# Editing a nanobody against the arsenical resistance operon repressor

The target is the arsenical resistance operon repressor from Bacillales.

Target sequence: MNGMKPVEIFKALGNDTRLQILEWLKDPEKHFSPQPEEVSDFQQAGVCVTQFHKKLNVTQSTASQHLTILLRAGLVTAKRHGRWTYYKRNEEAFHQLKGMIEHDV

Starting nanobody, numbered sequentially rather than by an antibody scheme: EVQLVESGGGLVQPGRSLTLSCAASGFTSSILIMGWYRQAPGKQRELVAAIMGSSTYIADSVKGRFTISRDNAKNSIYLQMNSLRPEDTALYYCAAIVLRDGLLRMYWGQGTQVTVSS

Structure prediction before any mutation:
């Protein structure tokens, strides 16, 4: 419909860890530690990639793989700031998904 | 809550066909995507087919043999499995992804066994 494919969405969401990541990113202030001043506003900057592996208790490589799957599905967006990548939930994508439900039913 | 009930599994000989059905009930108006996964013993669960609106997906391993369809009036999806092979033996799960209150949730059925054996 807008380039989002069911395979990418199902693959992204067929894992409890990635569902949890998206839940955290809906309200990141409740779930993540404060970040340095330049990136302290989660709504503007997103959450640093390093916070995910710590919170999930997995390697940074494993956490990055999860985030890449979510990014490829269009469910999160990424921005670089310095040497680190920051992730936000893609609110436009969620708006579009909600519209698809209303249209189908 | 969404509830998913599968049916149609069984023991069949190689080369035969089966149709799996999955009926959804509960808050079905919030369902975004429905699909089928399978898991063979000792293997990871894999996505077999999915449907979102008019868009469909079929895994390469079963393309040309399996098809997915939807009956919106019955809130049901179907997996038509033709030319079954022993390697298709698995527990088949219906799954639904729901978007409600800005959150994504996944619901699973109990699973229906498909066994392809001589």

Every structure and outcome here is a computed prediction, and none comes from the bench.

## Round 1: p.Leu99Lys

The edit p.Leu99Lys leaves the binder's predicted hold far looser than that of the starting design, which remains the incumbent. Leu99, in CDR3, nestles among target Phe94, Leu97, Lys98 and Ile101. With lysine there, the binder has no reliable placement. The likely problem is a positive charge pushed into a mostly greasy patch, beside a target lysine.

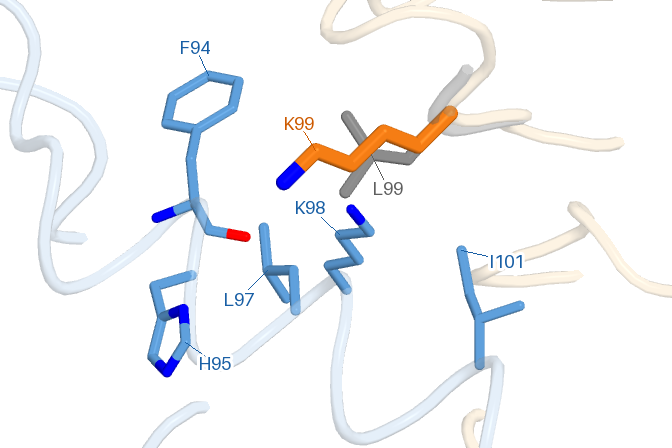
The p.Leu99Lys variant laid onto the earlier pose, with the old side chain gray, the new one orange, and target Phe94, His95, Leu97, Lys98 and Ile101 blue. These views use one predicted model apiece and draw its polar contacts as dashes; the description keeps to bonds found in a majority of the models.

## Round 2: p.Ala50Tyr and p.Ile97Phe

So here's the deal with p.Ala50Tyr plus p.Ile97Phe: the variant is predicted to bind much worse. In the incumbent, CDR2's Ala50 meets target Phe10, while CDR3's Ile97 meets Phe10 and Leu13. The variant finds no convincing pose. Two new rings probably overcrowd Phe10, though neither edit can be blamed individually.

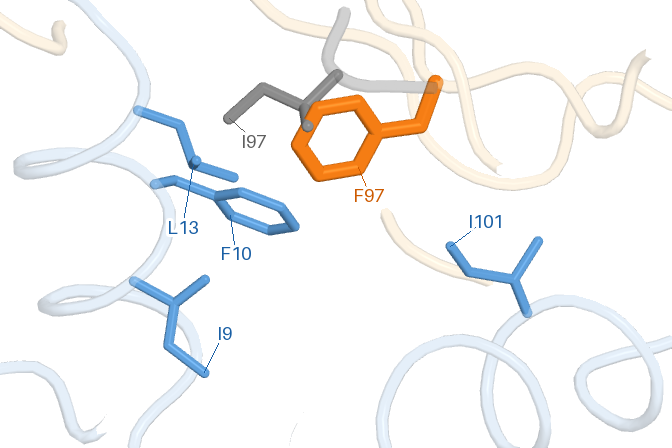
The p.Ile97Phe edit with target Ile9, Phe10, Leu13 and Ile101.

## Round 3: p.Ile31Leu

With p.Ile31Leu, the binder is likely on par with the incumbent in predicted binding. This CDR1 residue only grazes target Ile101 in either form, so reshaping it presumably matters little. Ile31 stays.

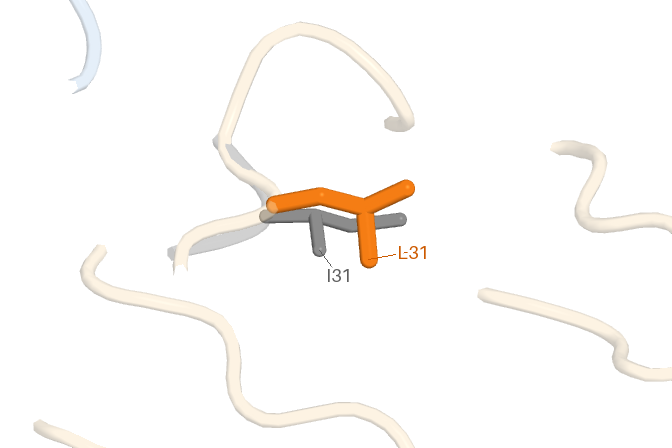
The p.Ile31Leu edit, with no target residue near enough to draw.

## Round 4: p.Thr56Ile and p.Tyr57Glu

Change: p.Thr56Ile with p.Tyr57Glu, both in CDR2. Effect on the predicted hold: tighter, making this the new incumbent.

Position 56 stays peripheral, brushing target Phe10 instead of Pro6. Tyr57 leans on target Val7, whereas Glu57 lies against Phe10, presumably using the nonpolar stem of its side chain. Over in CDR3, binder Leu104 picks up target Leu19, which suggests the whole binder settles a little differently. This round alone cannot divide the credit between the edits.

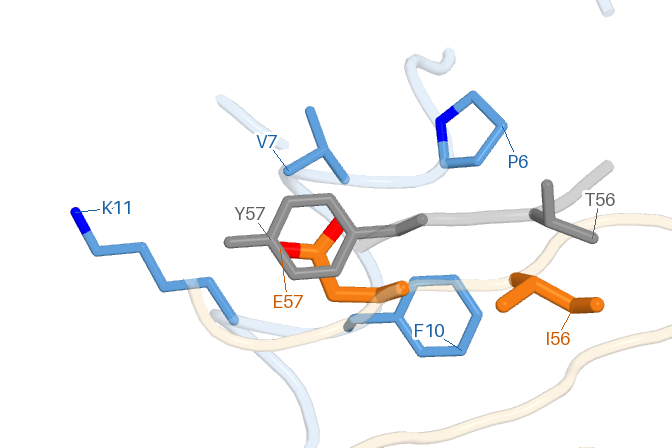
The p.Tyr57Glu and p.Thr56Ile edits with target Pro6, Val7, Phe10 and Lys11.

## Round 5: p.Ile51Val and p.Leu103Glu

Together, p.Ile51Val and p.Leu103Glu leave the modelled hold far looser than the incumbent's. CDR3's Leu103 rests against target Glu23 and Lys26, and Glu103 brings a negative charge close to Glu23, so repulsion is a plausible cause. However, CDR2's position 51 also loses its faint touch on target Phe10, and binder Leu104 loses Leu19. A new backbone hydrogen bond from binder Asp101 to target Lys26 doesn't rescue the pair.

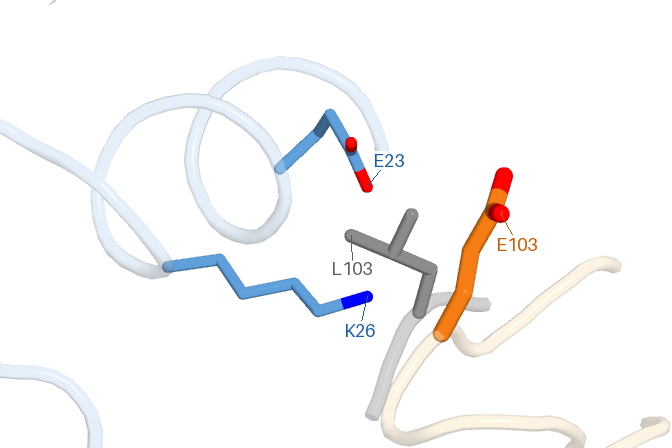
The p.Leu103Glu edit with target Glu23 and Lys26.

## Round 6: p.Glu57Tyr

Here's the deal with p.Glu57Tyr: it is expected to bind worse, so Glu57 stays. The restored tyrosine reaches target Val7 as well as Phe10, so touching more of the target is no guarantee of improvement. Because Ile56 is retained, this isolates a preference for glutamate over tyrosine, although the contacts don't explain it.

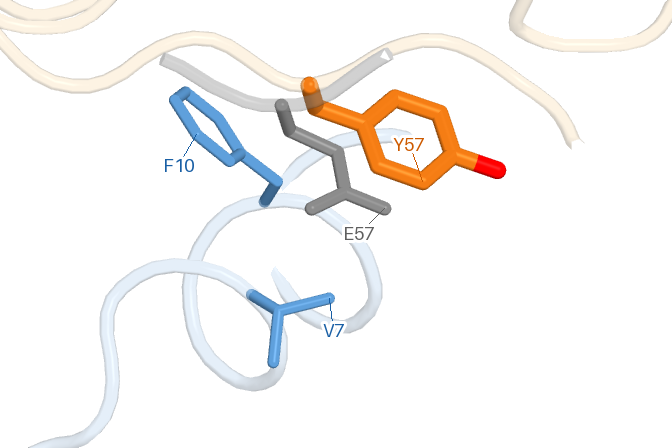
The p.Glu57Tyr edit with target Val7 and Phe10.

## Round 7: p.Leu32Val and p.Glu57Leu

Put p.Leu32Val and p.Glu57Leu in, and the prediction is a poorer binder than the incumbent. CDR1's Leu32 spans target Leu97 and Ile101, while the shorter valine reaches only Ile101. Meanwhile, position 57 trades target Phe10 for Val7. Either change could account for the drop, and neither is kept.

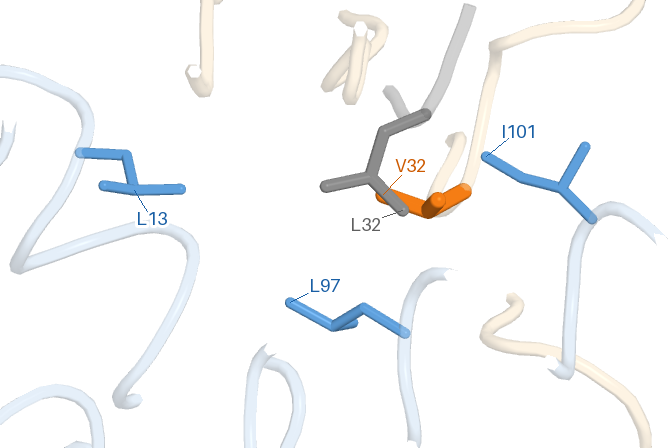
The p.Leu32Val edit with target Leu13, Leu97 and Ile101.

## Round 8: p.Ile33Val and p.Gly102Val

Change: p.Ile33Val with p.Gly102Val. Effect on the computed hold: far looser. In the incumbent, CDR1's Ile33 sits against target Phe10, and the backbone of CDR3's Gly102 hydrogen-bonds to target Arg89. The variant cannot be placed with confidence. Glycine allows backbone angles that valine resists, so the loop may be distorted, but trimming Ile33 could also contribute.

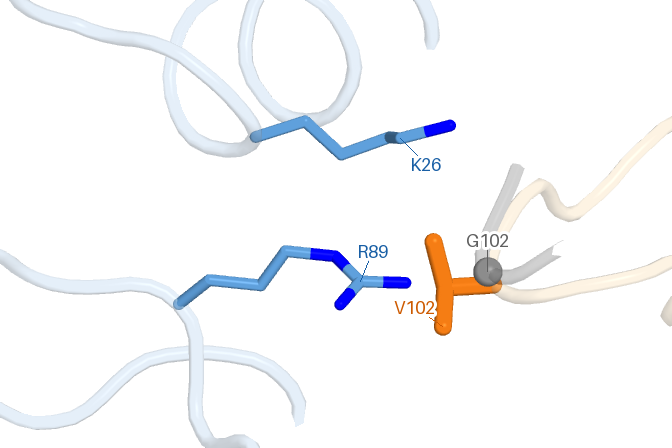
The p.Gly102Val edit with target Lys26 and Arg89.

## Round 9: p.Leu104Asn

The edit p.Leu104Asn leaves the predicted grip much looser than the incumbent's. CDR3's Leu104 fits among target Leu13, Leu19 and Phe94, and with asparagine no dependable pose emerges. The side chains are similar in size, so polarity is the probable culprit: an amide gives up water here without finding hydrogen-bond partners in those hydrophobic side chains.

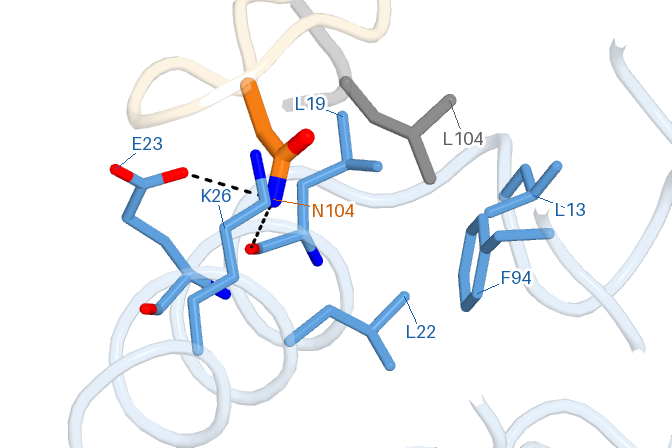
The p.Leu104Asn edit with target Leu13, Leu19, Leu22, Glu23, Lys26 and Phe94.

## Round 10: p.Ile97Thr

The story with p.Ile97Thr is that it binds worse in the prediction. This CDR3 position touches target Leu13 either way, but its surroundings shift. Binder Ile33 gains target Ile9, and framework Tyr37 meets target Phe10 and hydrogen-bonds to its backbone. In exchange, binder Met52 and Glu57 lose Phe10, and Leu104 loses Leu19. The larger, nonpolar Ile97 may help seat the other residues, and it stays.

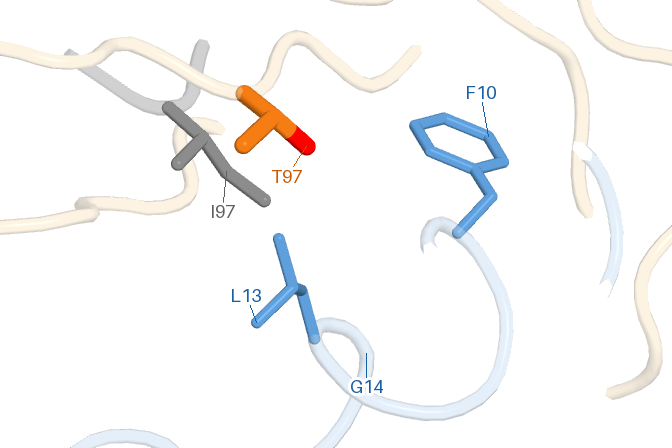
The p.Ile97Thr edit with target Phe10, Leu13 and Gly14.

## Round 11: p.Ala50Leu

With p.Ala50Leu in CDR2, the expected result is a poorer binder than the incumbent. Alanine touches only target Phe10, while leucine also reaches Pro6 and Val7. Binder Ile33 and Tyr37 make the same gains as in round 10, but Met52 loses target Ile9 and Phe10, and Ser55 loses Pro6. The added bulk seems to displace its CDR2 neighbours.

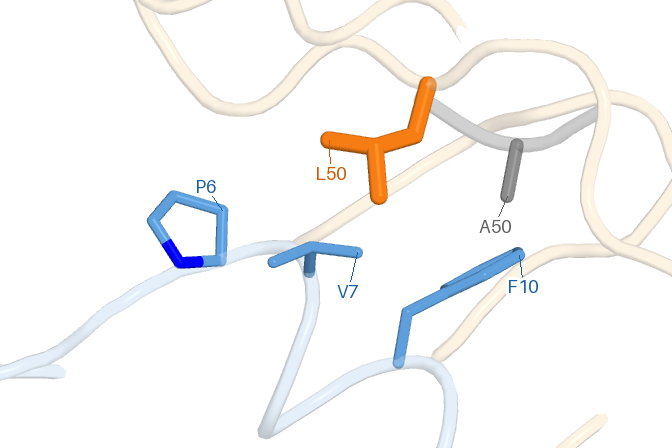
The p.Ala50Leu edit with target Pro6, Val7 and Phe10.

## Round 12: p.Leu103Ile

Change: p.Leu103Ile. Effect on the predicted hold: tighter, so Ile103 joins the incumbent. Both isomers lie against target Glu23 and Lys26, and the contacts don't explain the gain. Isoleucine branches closer to the backbone and might steady CDR3, but that is conjecture.

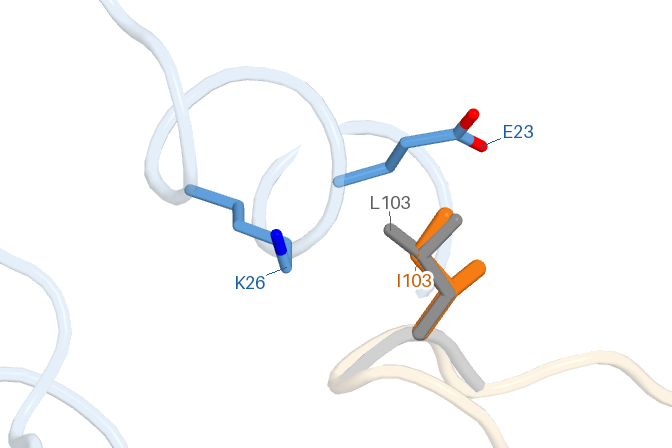
The p.Leu103Ile edit with target Glu23 and Lys26.

## Round 13: p.Met106Arg

The edit p.Met106Arg leaves the modelled hold tighter than the incumbent's and is carried forward. Met106, in CDR3, simply rests on target Gly14. Arginine keeps that contact, hydrogen-bonds to the backbone of Leu13 and Gly14, and forms a salt bridge with Asp16. Elsewhere, framework Arg70 gains a salt bridge with target Asp104.

A target helix ends around Gly14, and such ends expose backbone carbonyls. With an aspartate alongside, the spot looks well suited to a long, positively charged hydrogen-bond donor.

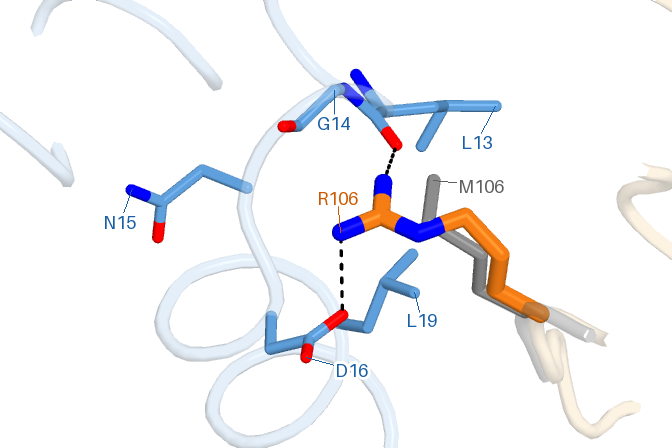
The p.Met106Arg edit with target Leu13, Gly14, Asn15, Asp16 and Leu19.

## Round 14: p.Ile51Met and p.Met52Phe

So here's the deal with p.Ile51Met plus p.Met52Phe in CDR2: predicted binding is far worse. Met52 fits against target Pro6, Ile9, Phe10 and Met100. Phenylalanine swaps Phe10 for target Leu97, while Met51 makes no lasting contact.

Binder Tyr37 and Leu47 pick up Phe10 and Glu57 picks up Pro6, but Ser55 loses Pro6, Leu104 loses Leu19, and the Arg70 salt bridge breaks. A rigid ring may be shifting the interface, although the two edits aren't separated here.

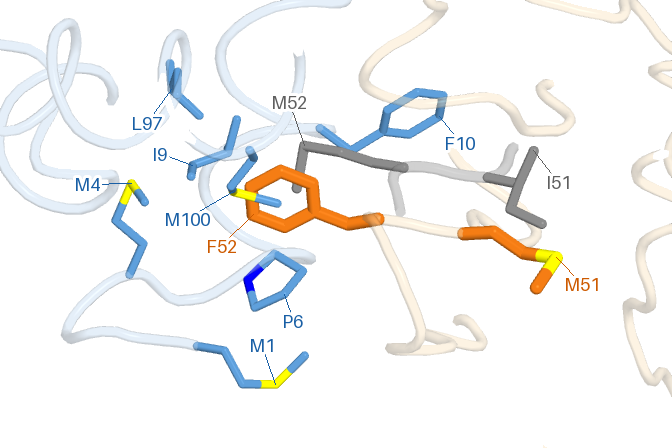
The p.Met52Phe and p.Ile51Met edits with target Met1, Met4, Pro6, Ile9, Phe10, Leu97 and Met100.

## Round 15: p.Asp101Gly and p.Arg106Tyr

With p.Asp101Gly and p.Arg106Tyr in CDR3, the prediction is a much poorer binder than the incumbent. Asp101 only skims target Lys26, and Gly101 makes a backbone hydrogen bond to it. Tyr106 covers target Leu13, Gly14 and Leu19, but gives up arginine's hydrogen bonds and its salt bridge to Asp16. That loss is the likeliest explanation, though glycine could also make the loop floppier.

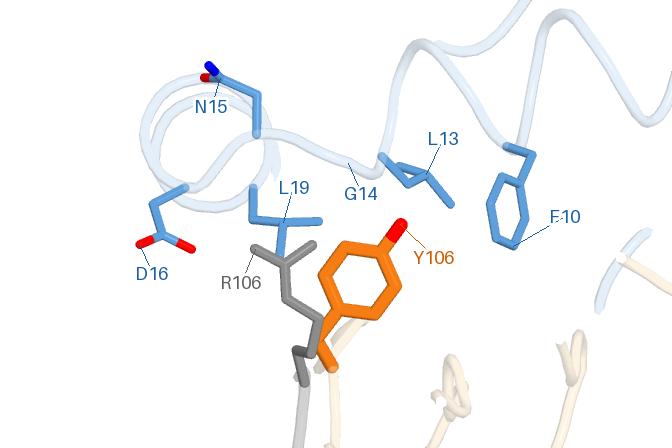
The p.Arg106Tyr edit with target Phe10, Leu13, Gly14, Asn15, Asp16 and Leu19.

## Round 16: p.Met52Trp

Change: p.Met52Trp. Effect on the computed hold: far looser, so Met52 stays. Tryptophan keeps target Pro6, Ile9 and Met100 and adds Met1 and Leu97, but it loses Phe10, and binder Ser55 comes off Pro6. Both losses echo round 14, now from a single edit. This hydrophobic site appears to suit a slim, flexible chain better than a broad ring.

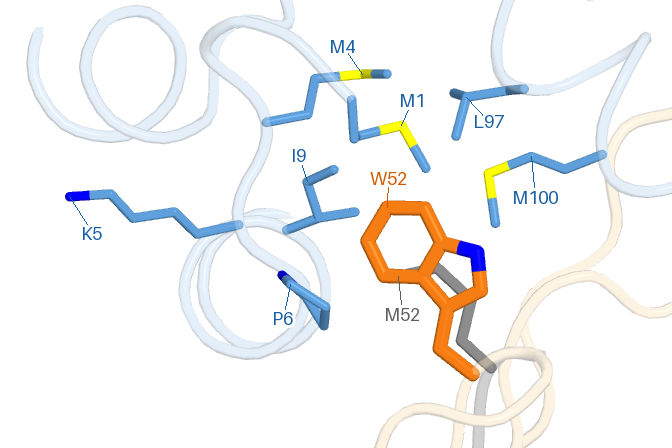
The p.Met52Trp edit with target Met1, Met4, Lys5, Pro6, Ile9, Leu97 and Met100.

## Round 17: p.Ser30Ile and p.Glu57His

The pair p.Ser30Ile and p.Glu57His leaves the predicted hold looser than the incumbent's. CDR1's position 30 hardly reaches target Ile101 before or after, and His57 meets target Phe10 as glutamate does. The contacts offer no explanation. Losing the negative charge would fit rounds 6 and 7, but an exposed hydrophobic Ile30 could also carry a cost.

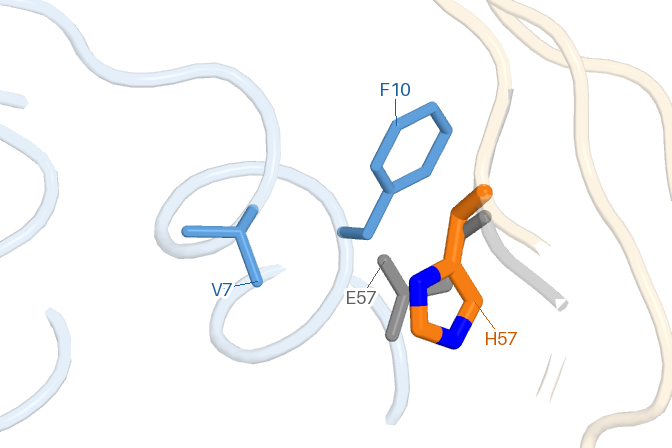
The p.Glu57His edit with target Val7 and Phe10.

## Round 18: p.Leu32Val and p.Leu99Ala

Here's the deal with p.Leu32Val plus p.Leu99Ala: the variant is expected to bind far worse, and the incumbent stands. This time Val32 keeps both target Leu97 and Ile101. Ala99, however, loses target Phe94, Leu97 and Lys98 and only brushes Ile101. That points to an unfilled hydrophobic patch at position 99, without clearing the valine.

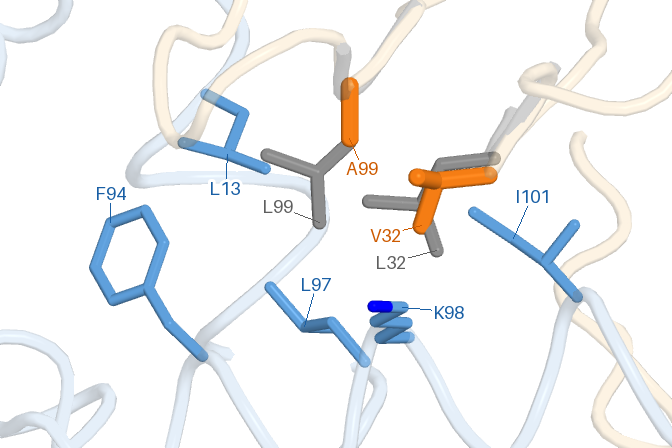
The p.Leu32Val and p.Leu99Ala edits with target Leu13, Phe94, Leu97, Lys98 and Ile101.

## The final design: p.Thr56Ile, p.Tyr57Glu, p.Leu103Ile and p.Met106Arg

The best design overall is the incumbent from round 13. It is predicted to bind far better than the starting nanobody, and its interface is modelled with confidence.

Final sequence: EVQLVESGGGLVQPGRSLTLSCAASGFTSSILIMGWYRQAPGKQRELVAAIMGSSIEIADSVKGRFTISRDNAKNSIYLQMNSLRPEDTALYYCAAIVLRDGILRRYWGQGTQVTVSS

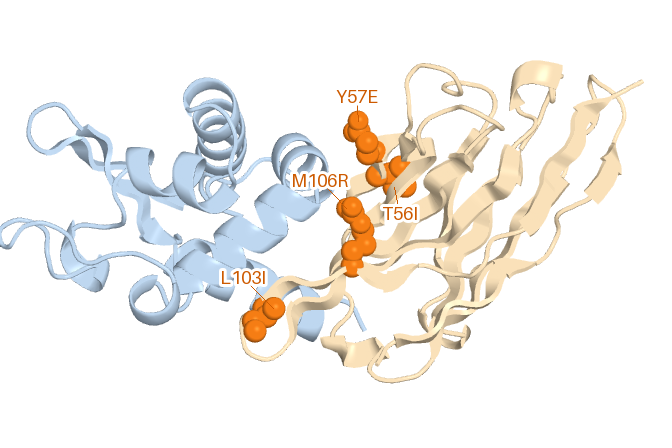
The whole final complex, with the target pale blue, the binder pale orange, and side chains that differ from the start as orange spheres.

## What this target wants from a binder

The predictions favor a closely fitted aliphatic core. Binder Leu99 and Leu32 cover the target helix running from Phe94 to Ile101, while Leu104 links target Leu13, Leu19 and Phe94. Around target Phe10, they favor Ile33, a small Ala50 and a flexible Met52, with nonpolar Ile97 nearby.

Around that core, they favor arginine at 106, facing target Asp16 and the neighbouring backbone, and glutamate at 57, carried alongside Ile56. Isoleucine is preferred to leucine at 103. The favored design also keeps Gly102's backbone bond to target Arg89 and has Arg70 paired with target Asp104.

The predictions argue against lysine at 99, polar replacements at 97 or 104, and extra bulk at 50 or 52. Shortening Leu99 or Leu32, replacing Gly102 or Arg106, and putting an acid beside target Glu23 also look risky, though those edits appear only in pairs. Larger side chains that reach more of the target repeatedly fare worse here, so check what their neighbours lose.